The target was a DUF2383 domain-containing protein from Pseudomonadota.

Target sequence: MPEHNASADEEVLSDLAHKLVDQVALYGVAKDRARDPRVVDAIQRAKLARAELLQEISGKIWMQDMTAIDQGTKLGSAHKAFQRLRDMSDANDDAVIDEVERGEDYLRERVANAGHDVRLSAHTRNYLQTVVSRIERTLDEVRDLRKSL

Starting antibody Fv, numbered sequentially along each chain: VH: EVQLQESGPSLVKPSQTLSLTCSVTGDSKSILALSWIRKFPGNKLEYMGYIFFFGFTNYHPSLKSRISITRDTSKNQYYLQLNSVTTEDTATYYCARKGLDYWGQGTSVTVSS VL: DIVLTQSPATLSVTPGDSVSLSCRASQSIEDRLHWYQQKSHESPRLLIKYASELVSGIPSRFSGSGSGTDFTLSINSVETEDFGMYFCQQSFDPPVTFGGGTKLEIK

Co-folded model of the target and the binder:
Amino acid sequence: MPEHNASADEEVLSDLAHKLVDQVALYGVAKDRARDPRVVDAIQRAKLARAELLQEISGKIWMQDMTAIDQGTKLGSAHKAFQRLRDMSDANDDAVIDEVERGEDYLRERVANAGHDVRLSAHTRNYLQTVVSRIERTLDEVRDLRKSL
Amino acid sequence: EVQLQESGPSLVKPSQTLSLTCSVTGDSKSILALSWIRKFPGNKLEYMGYIFFFGFTNYHPSLKSRISITRDTSKNQYYLQLNSVTTEDTATYYCARKGLDYWGQGTSVTVSS
Amino acid sequence: DIVLTQSPATLSVTPGDSVSLSCRASQSIEDRLHWYQQKSHESPRLLIKYASELVSGIPSRFSGSGSGTDFTLSINSVETEDFGMYFCQQSFDPPVTFGGGTKLEIK
Repeated sequence: MPEHNASADEEVLSDLAHKLVDQVALYGVAKDRARDPRVVDAIQRAKLARAELLQEISGKIWMQDMTAIDQGTKLGSAHKAFQRLRDMSDANDDAVIDEVERGEDYLRERVANAGHDVRLSAHTRNYLQTVVSRIERTLDEVRDLRKSL
Repeated sequence: EVQLQESGPSLVKPSQTLSLTCSVTGDSKSILALSWIRKFPGNKLEYMGYIFFFGFTNYHPSLKSRISITRDTSKNQYYLQLNSVTTEDTATYYCARKGLDYWGQGTSVTVSS
Repeated sequence: DIVLTQSPATLSVTPGDSVSLSCRASQSIEDRLHWYQQKSHESPRLLIKYASELVSGIPSRFSGSGSGTDFTLSINSVETEDFGMYFCQQSFDPPVTFGGGTKLEIK
């Protein structure tokens, strides 16, 4: 028996909000580890874009008793990324670009895969497609920046 | 569990700013967004808006020009300001977790000369 | 704005009666309809979420049904502590709106 669409929509959106909290925080740490002004500016733009996306998605989530979204994941890929950045002794523009690209690519994969959930409403599925496009634009910017370094 | 408590003046004069505080105790980490709701005389409820833990806000369109919802994470407090009040803002004001599954006790505010 | 119309405005019953309260939306809101109880001098209390999901700790005599535009809150064998106001609320599309309420009172 299919589950109702509101529950599935909110599960997916809550998971993405959780990931976005991690992404915004990670990009703050990454920005502190960058030296080249072009890298700093690119990270700041990505951070602001993900904060805006988080605000959008947060407005689409109603119930909070199903998932308590804390200030980030306690385990997983975001945790490892934080650890790699915090363990740096010196600024390293290549390493911080790697973390941003990895984070954006992971988020893209998660959003694209979530869009295949047959329980989602059409409205939410269409919205997730626009999110994928926005992440792809950030990935293009990051990859172009890497070529110029 | 989480507990919410509203506080502030019970009487405000027209044209002044109404300022209320929502104090959170207990499991404050369970609050990702904090909402303000008011109940008018005659039992009409109005959802005023919310603030997310990151500081993002969303306001009811009819209040957008005069409402401000803020927070102080170090004190576990959330604040409502409503500017330029009139007698039509007389209501019981509640804070609640978004999803409206936990509510404060409410505080009665009268706007009168 | 999505208008929620609750009926009846007042429902007078004797403890032990079974009752149904109606909430009708001005457009489809799917299952994004929630029910609240507010007793005198208390804050609203969430009873039912997403039209039919009973909230933990709410007595099983409460149930919800409906989808789209027509929703019903049912109380099987009303108890004396059930008297008060009942509101529906939609979370489908901003701004969030509430119904005008149904007063459940002792006959």

All structures and binding effects described here were predicted by computation, and none was measured.

## Step 1: L:D31Y and L:Y50N

Binder residues carry H: (heavy) or L: (light), and target residues have no prefix. L:Asp31 in CDR-L1 only grazed Ala6, while L:Tyr50 in CDR-L2 lay against Ala6 and Met63 and hydrogen-bonded to Glu10.

Predicted affinity held level, so the starting design remained the running best. L:Tyr31 brushed His4 and Ala6, and L:Asn50 scarcely reached Met63. The Glu10 bond was lost at no evident net cost.

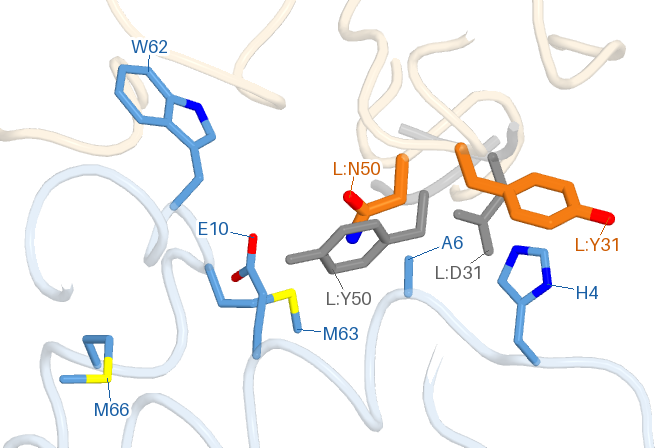
L:D31Y and L:Y50N near His4, Ala6, Glu10 and Met63, with old side chains gray, new ones orange and target residues blue. These views use one predicted model apiece and draw its polar contacts as dashes; some don't hold up in repeat predictions, and the text doesn't count them.

## Step 2: H:F54Y and H:F56Y

In CDR-H2, H:Phe54 rested on Val21 and Leu54, and H:Phe56 on Ala51, Leu54 and Gln55.

Predicted affinity rose, and both mutations were kept. H:Tyr54 retained its packing and added a hydrogen bond to Ser58, while H:Tyr56 lay on Gln55 and Ser58. Nearby, H:Phe52 gained Ile61 and H:Phe53 gained His18. Adding hydroxyls while keeping the rings may have suited this partly polar surface, though neither mutation was tested alone.

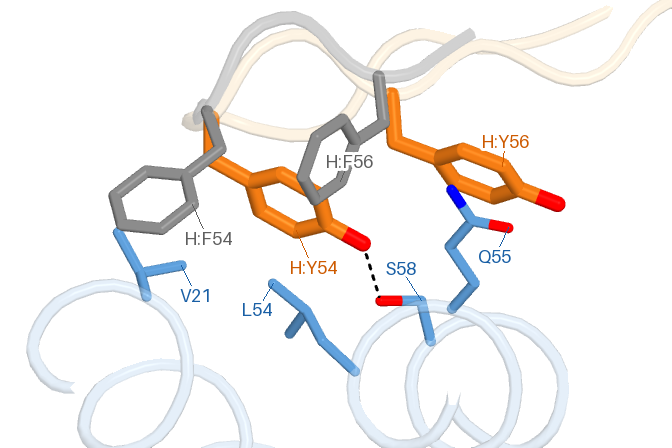
H:F54Y and H:F56Y with target Val21, Leu54, Gln55 and Ser58.

## Step 3: H:F53R and H:K98T

H:Phe53 in CDR-H2 covered His18 and Val21. H:Lys98 in CDR-H3 hydrogen-bonded to the backbone of Ser58 and Ile61 and leaned on Trp62.

The pair was dropped after a steep fall in predicted affinity. The binder could not be placed reliably, leaving its new contacts unknown. Either mutation could have been responsible.

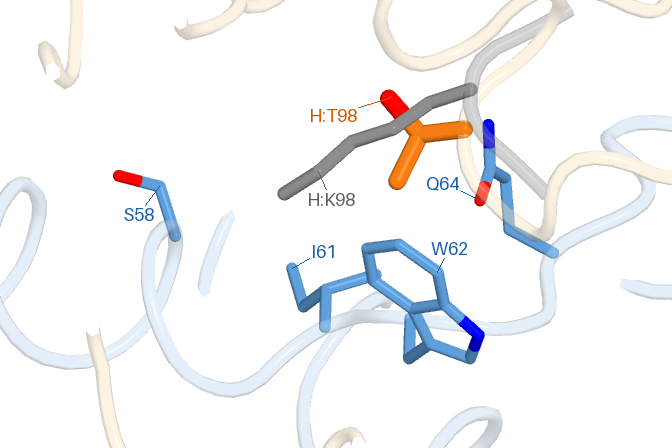
H:K98T with target Ser58, Ile61, Trp62 and Gln64.

## Step 4: H:K98T and L:R32Y

The same lysine, with its two backbone bonds, was replaced alongside L:Arg32 in CDR-L1, which only skimmed Ala6.

Again predicted affinity fell far below the running best, which was retained. No dependable binding mode emerged. Suspicion settled on H:K98T, the mutation shared with step 3.

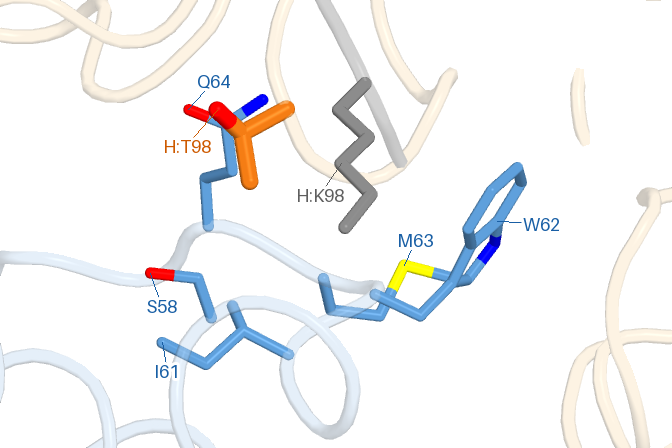
H:K98T beside target Ser58, Ile61, Trp62 and Met63.

## Step 5: H:K98G

This single mutation removed the side chain that linked Ser58, Ile61 and Trp62.

Predicted affinity fell sharply, and the lysine stayed. The modelled complex was once more uncertain, but the loss now traced to one position. Lysine probably anchored the loop by donating hydrogen bonds to backbone carbonyls while its aliphatic stem lay against the tryptophan. Neither glycine nor threonine has that reach.

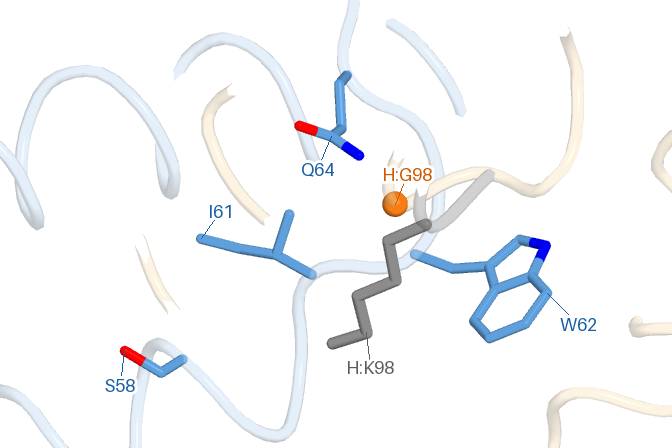
H:K98G with target Ser58, Ile61, Trp62 and Gln64.

## Step 6: L:R32Y and L:V96Y

L:Arg32 had marginal contact with Ala6, and L:Val96 in CDR-L3 sat against Trp62.

With predicted affinity essentially unchanged, neither mutation was adopted. L:Tyr32 met His4, L:Tyr96 kept Trp62 and bonded to the Gly59 backbone, and L:His34 gained a hydrogen bond to Trp62. These added contacts did not explain the flat result.

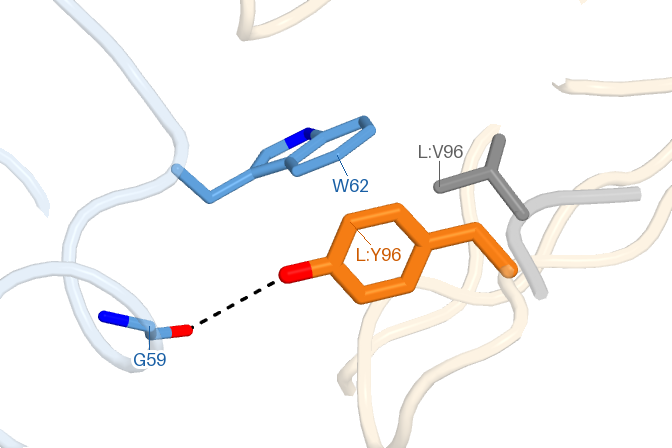
L:V96Y with target Gly59 and Trp62.

## Step 7: H:S30R and H:F53Y

H:Ser30 in CDR-H1 lightly touched Gln64 and Met66, while H:Phe53 packed against His18 and Val21.

The running best stood, as predicted affinity hardly moved. H:Arg30 only grazed Gln64, H:Tyr53 loosened from both its partners, and H:Leu32 picked up Met66. Small gains and losses may have cancelled.

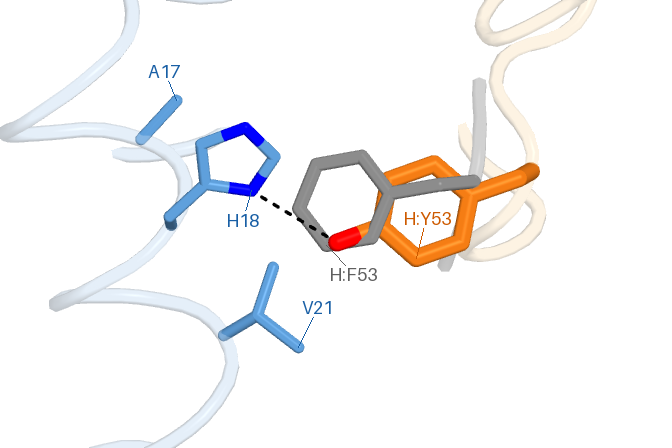
H:F53Y with target Ala17, His18 and Val21.

## Step 8: H:Y56D and L:K49R

H:Tyr56 lay across Gln55 and Ser58, and the framework residue L:Lys49 against Met63.

Predicted affinity fell, and the pair was discarded. L:Arg49 still met Met63, but H:Asp56 made no lasting contact, and H:Phe52 and H:Phe53 lost Ile61 and His18, respectively. Trading a ring for a short, charged side chain seemed the likelier cause, although it was not isolated.

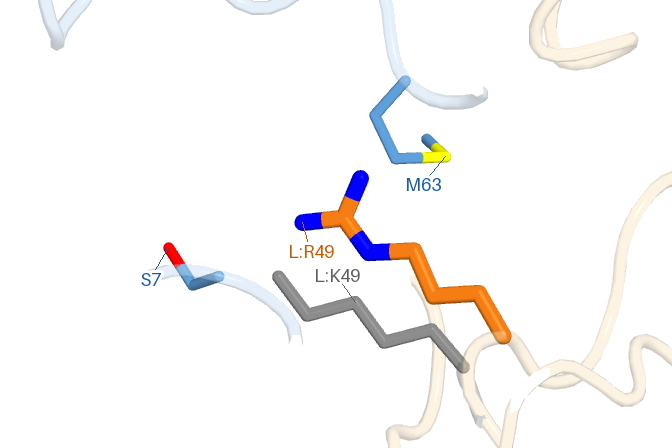
L:K49R with target Ser7 and Met63.

## Step 9: H:Y50Q and H:F53V

H:Tyr50 in CDR-H2 just reached Ser58 and Gly59, while H:Phe53 rested on His18 and Val21.

A fall in predicted affinity left the running best in place. H:Gln50 bonded to the Ser58 backbone, but H:Val53 had no stable partner, and H:Phe52 and H:Tyr56 each lost some packing. The new bond apparently could not make up for removing two aromatic rings.

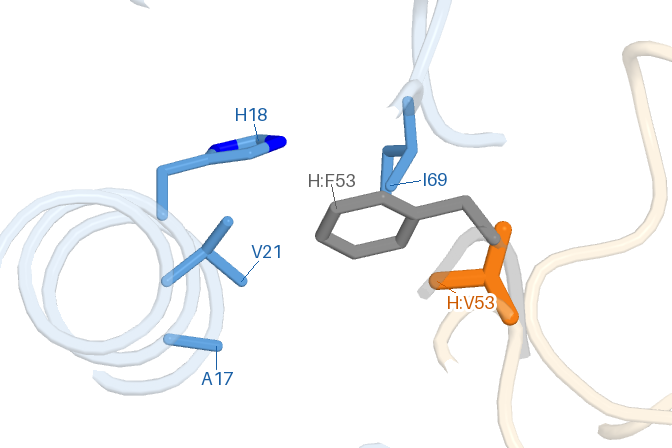
H:F53V with target Ala17, His18, Val21 and Ile69.

## Step 10: H:L34W and L:V96Y

H:Leu34 in CDR-H1 had no consistent contact with the target, and L:Val96 touched Trp62.

This time predicted affinity rose, giving a new running best. The binder shifted on the target. L:Tyr96 packed against Gly59 and Trp62 and bonded to the Gly59 backbone, while H:Tyr50 gained bonds to Ser58 and that same backbone. CDR-H1 gave up its backbone bonds to Gln64.

H:Trp34 itself stayed off the target. Since L:V96Y had brought no gain with a different partner in step 6, the tryptophan may have helped by reshaping the binder from within, but its separate effect was untested.

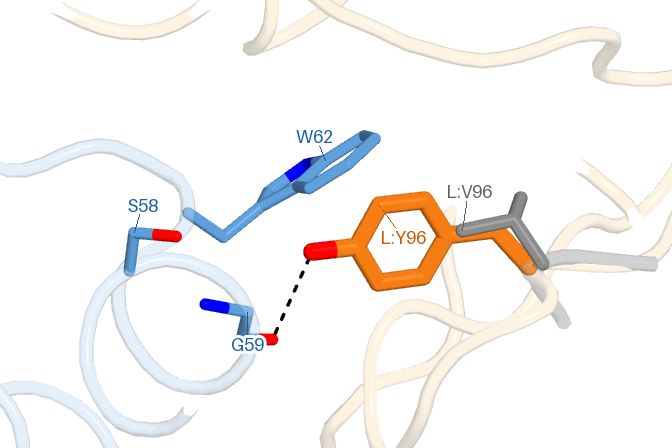
L:V96Y with target Ser58, Gly59 and Trp62.

## Step 11: H:F52D

In the running best, H:Phe52 of CDR-H2 pressed against Ser58.

Predicted affinity fell, so phenylalanine was retained. H:Asp52 only brushed Gln55 and Ser58. The binder shifted again, recovering some earlier contacts but losing the hold of H:Tyr50 on Ser58 and Gly59. The ring probably supported that arrangement, whereas a carboxylate is smaller and costly to bury.

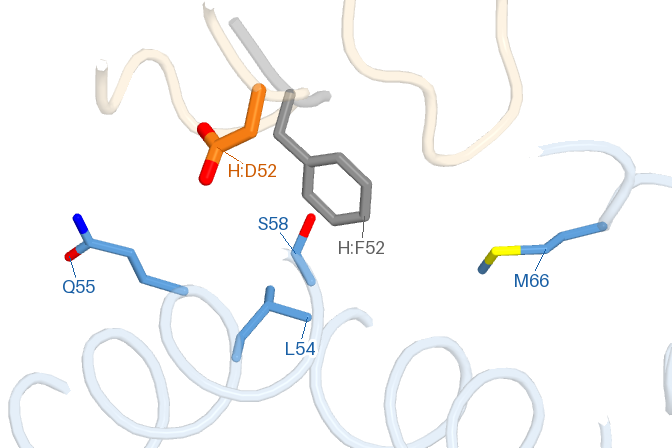
H:F52D with target Leu54, Gln55, Ser58 and Met66.

## Step 12: H:Y54S and H:Y56L

By now H:Tyr54 packed only against Val21, and H:Tyr56 against Ala51 and Leu54.

Both mutations were carried forward after predicted affinity rose. H:Ser54 still touched Val21, and H:Leu56 settled on Leu54 and Gln55. Smaller side chains may have fitted the shifted interface better, with leucine supplying the nonpolar packing that aspartate had lacked in step 8. Their contributions could not be separated.

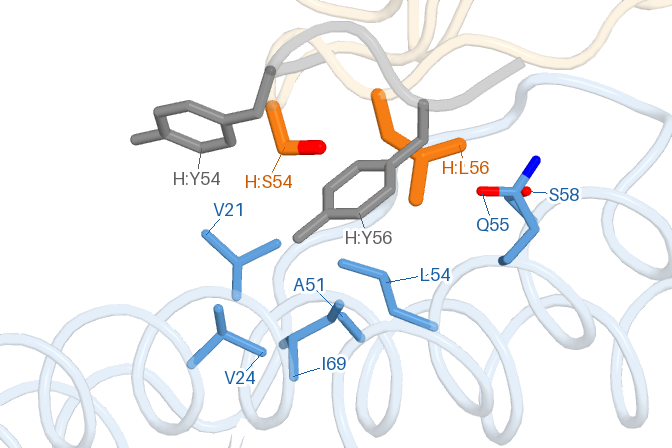
H:Y54S and H:Y56L with target Val21, Ala51, Leu54 and Gln55.

## Step 13: L:R32K

L:Arg32 formed a salt bridge with Asp9 at this stage.

There was no appreciable change in predicted affinity, and arginine was kept. L:Lys32 scarcely reached Asp9, suggesting that the bridge contributed little, as is common for exposed charge pairs.

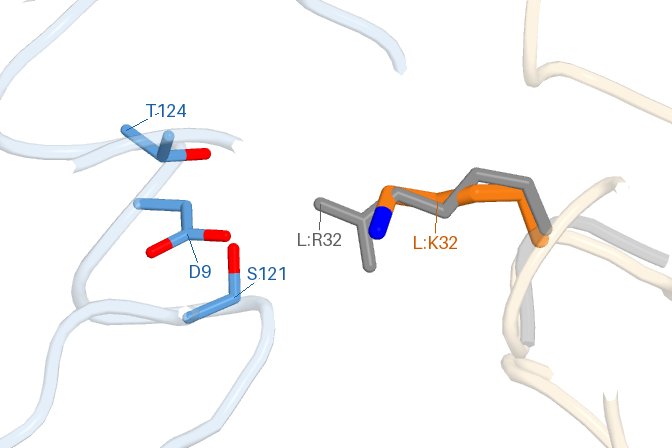
L:R32K with target Asp9, Ser121 and Thr124.

## Step 14: H:R97T

H:Arg97 in CDR-H3 had no persistent target contact.

Predicted affinity stayed about the same, and the mutation was not taken up. H:Thr97 did not engage the target either. Unlike the neighboring lysine, this arginine appeared dispensable.

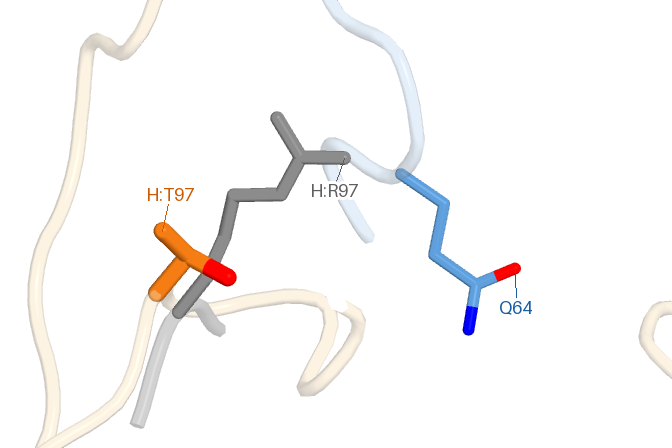
H:R97T with target Gln64.

## Step 15: H:A33T

H:Ala33 in CDR-H1 made no sustained contact with the target.

Predicted affinity rose, and the variant became the running best. H:Thr33 only grazed Met66, but its neighbors engaged. H:Lys29 formed a salt bridge with Asp65, H:Ile31 packed against the same residue, and H:Leu32 exchanged its packing on Met66 for a backbone-to-backbone hydrogen bond. The β-branched threonine probably acted indirectly, by adjusting the loop's shape.

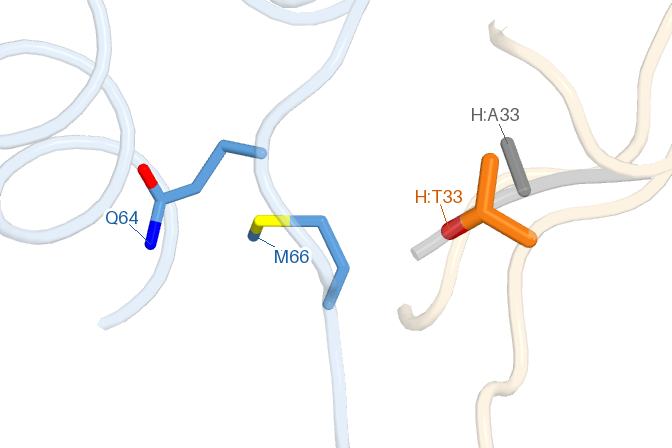
H:A33T with target Gln64 and Met66.

## The resulting design

The step 15 design was the best overall, with predicted affinity far above the start and a confidently modelled interface. Relative to the start, it carried H:A33T, H:L34W, H:F54S, H:F56L and L:V96Y.

Final sequence: VH: EVQLQESGPSLVKPSQTLSLTCSVTGDSKSILTWSWIRKFPGNKLEYMGYIFFSGLTNYHPSLKSRISITRDTSKNQYYLQLNSVTTEDTATYYCARKGLDYWGQGTSVTVSS VL: DIVLTQSPATLSVTPGDSVSLSCRASQSIEDRLHWYQQKSHESPRLLIKYASELVSGIPSRFSGSGSGTDFTLSINSVETEDFGMYFCQQSFDPPYTFGGGTKLEIK

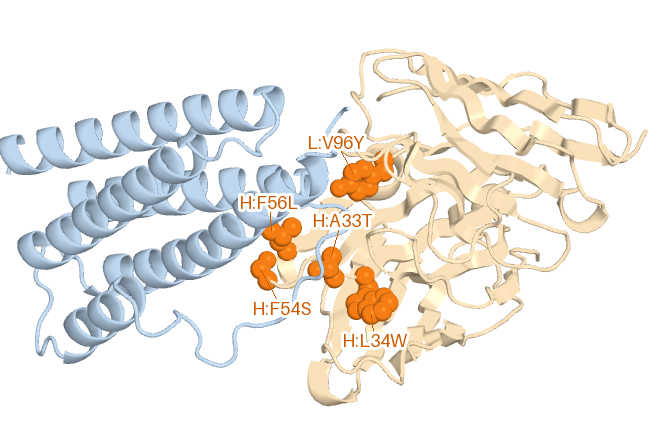
The whole final complex, with the target pale blue, the binder pale orange and side chains that differ from the start as orange spheres.

## What the predictions favored

The predictions favored a binder built around the target's Ser58 to Trp62 stretch, where a helix runs into a loop. The clearest requirement was H:Lys98, long enough to bond to the backbone there. It also helped enclose Trp62, together with H:Tyr47, H:Leu100, L:His34, L:Gln89, L:Ser91 and L:Tyr96. Tyrosines at H:50 and L:96 added bonds to the Gly59 backbone, in an arrangement that appeared when H:Trp34 and L:Tyr96 were introduced together.

Against the helical surface, the favored design kept aromatic rings at H:52 and H:53, covering Ala17, His18, Val21 and Ser58. It paired a small H:Ser54 with a nonpolar H:Leu56. Threonine at H:33 was preferred over alanine, apparently because it helped CDR-H1 meet Asp65 and Met66. L:32 and H:97 tolerated the changes that could be assessed.

The changes to avoid were shortening H:Lys98 and putting aspartate at H:52. Aspartate at H:56 and the joint loss of the rings at H:50 and H:53 also looked unfavorable, although that evidence came only from paired mutations.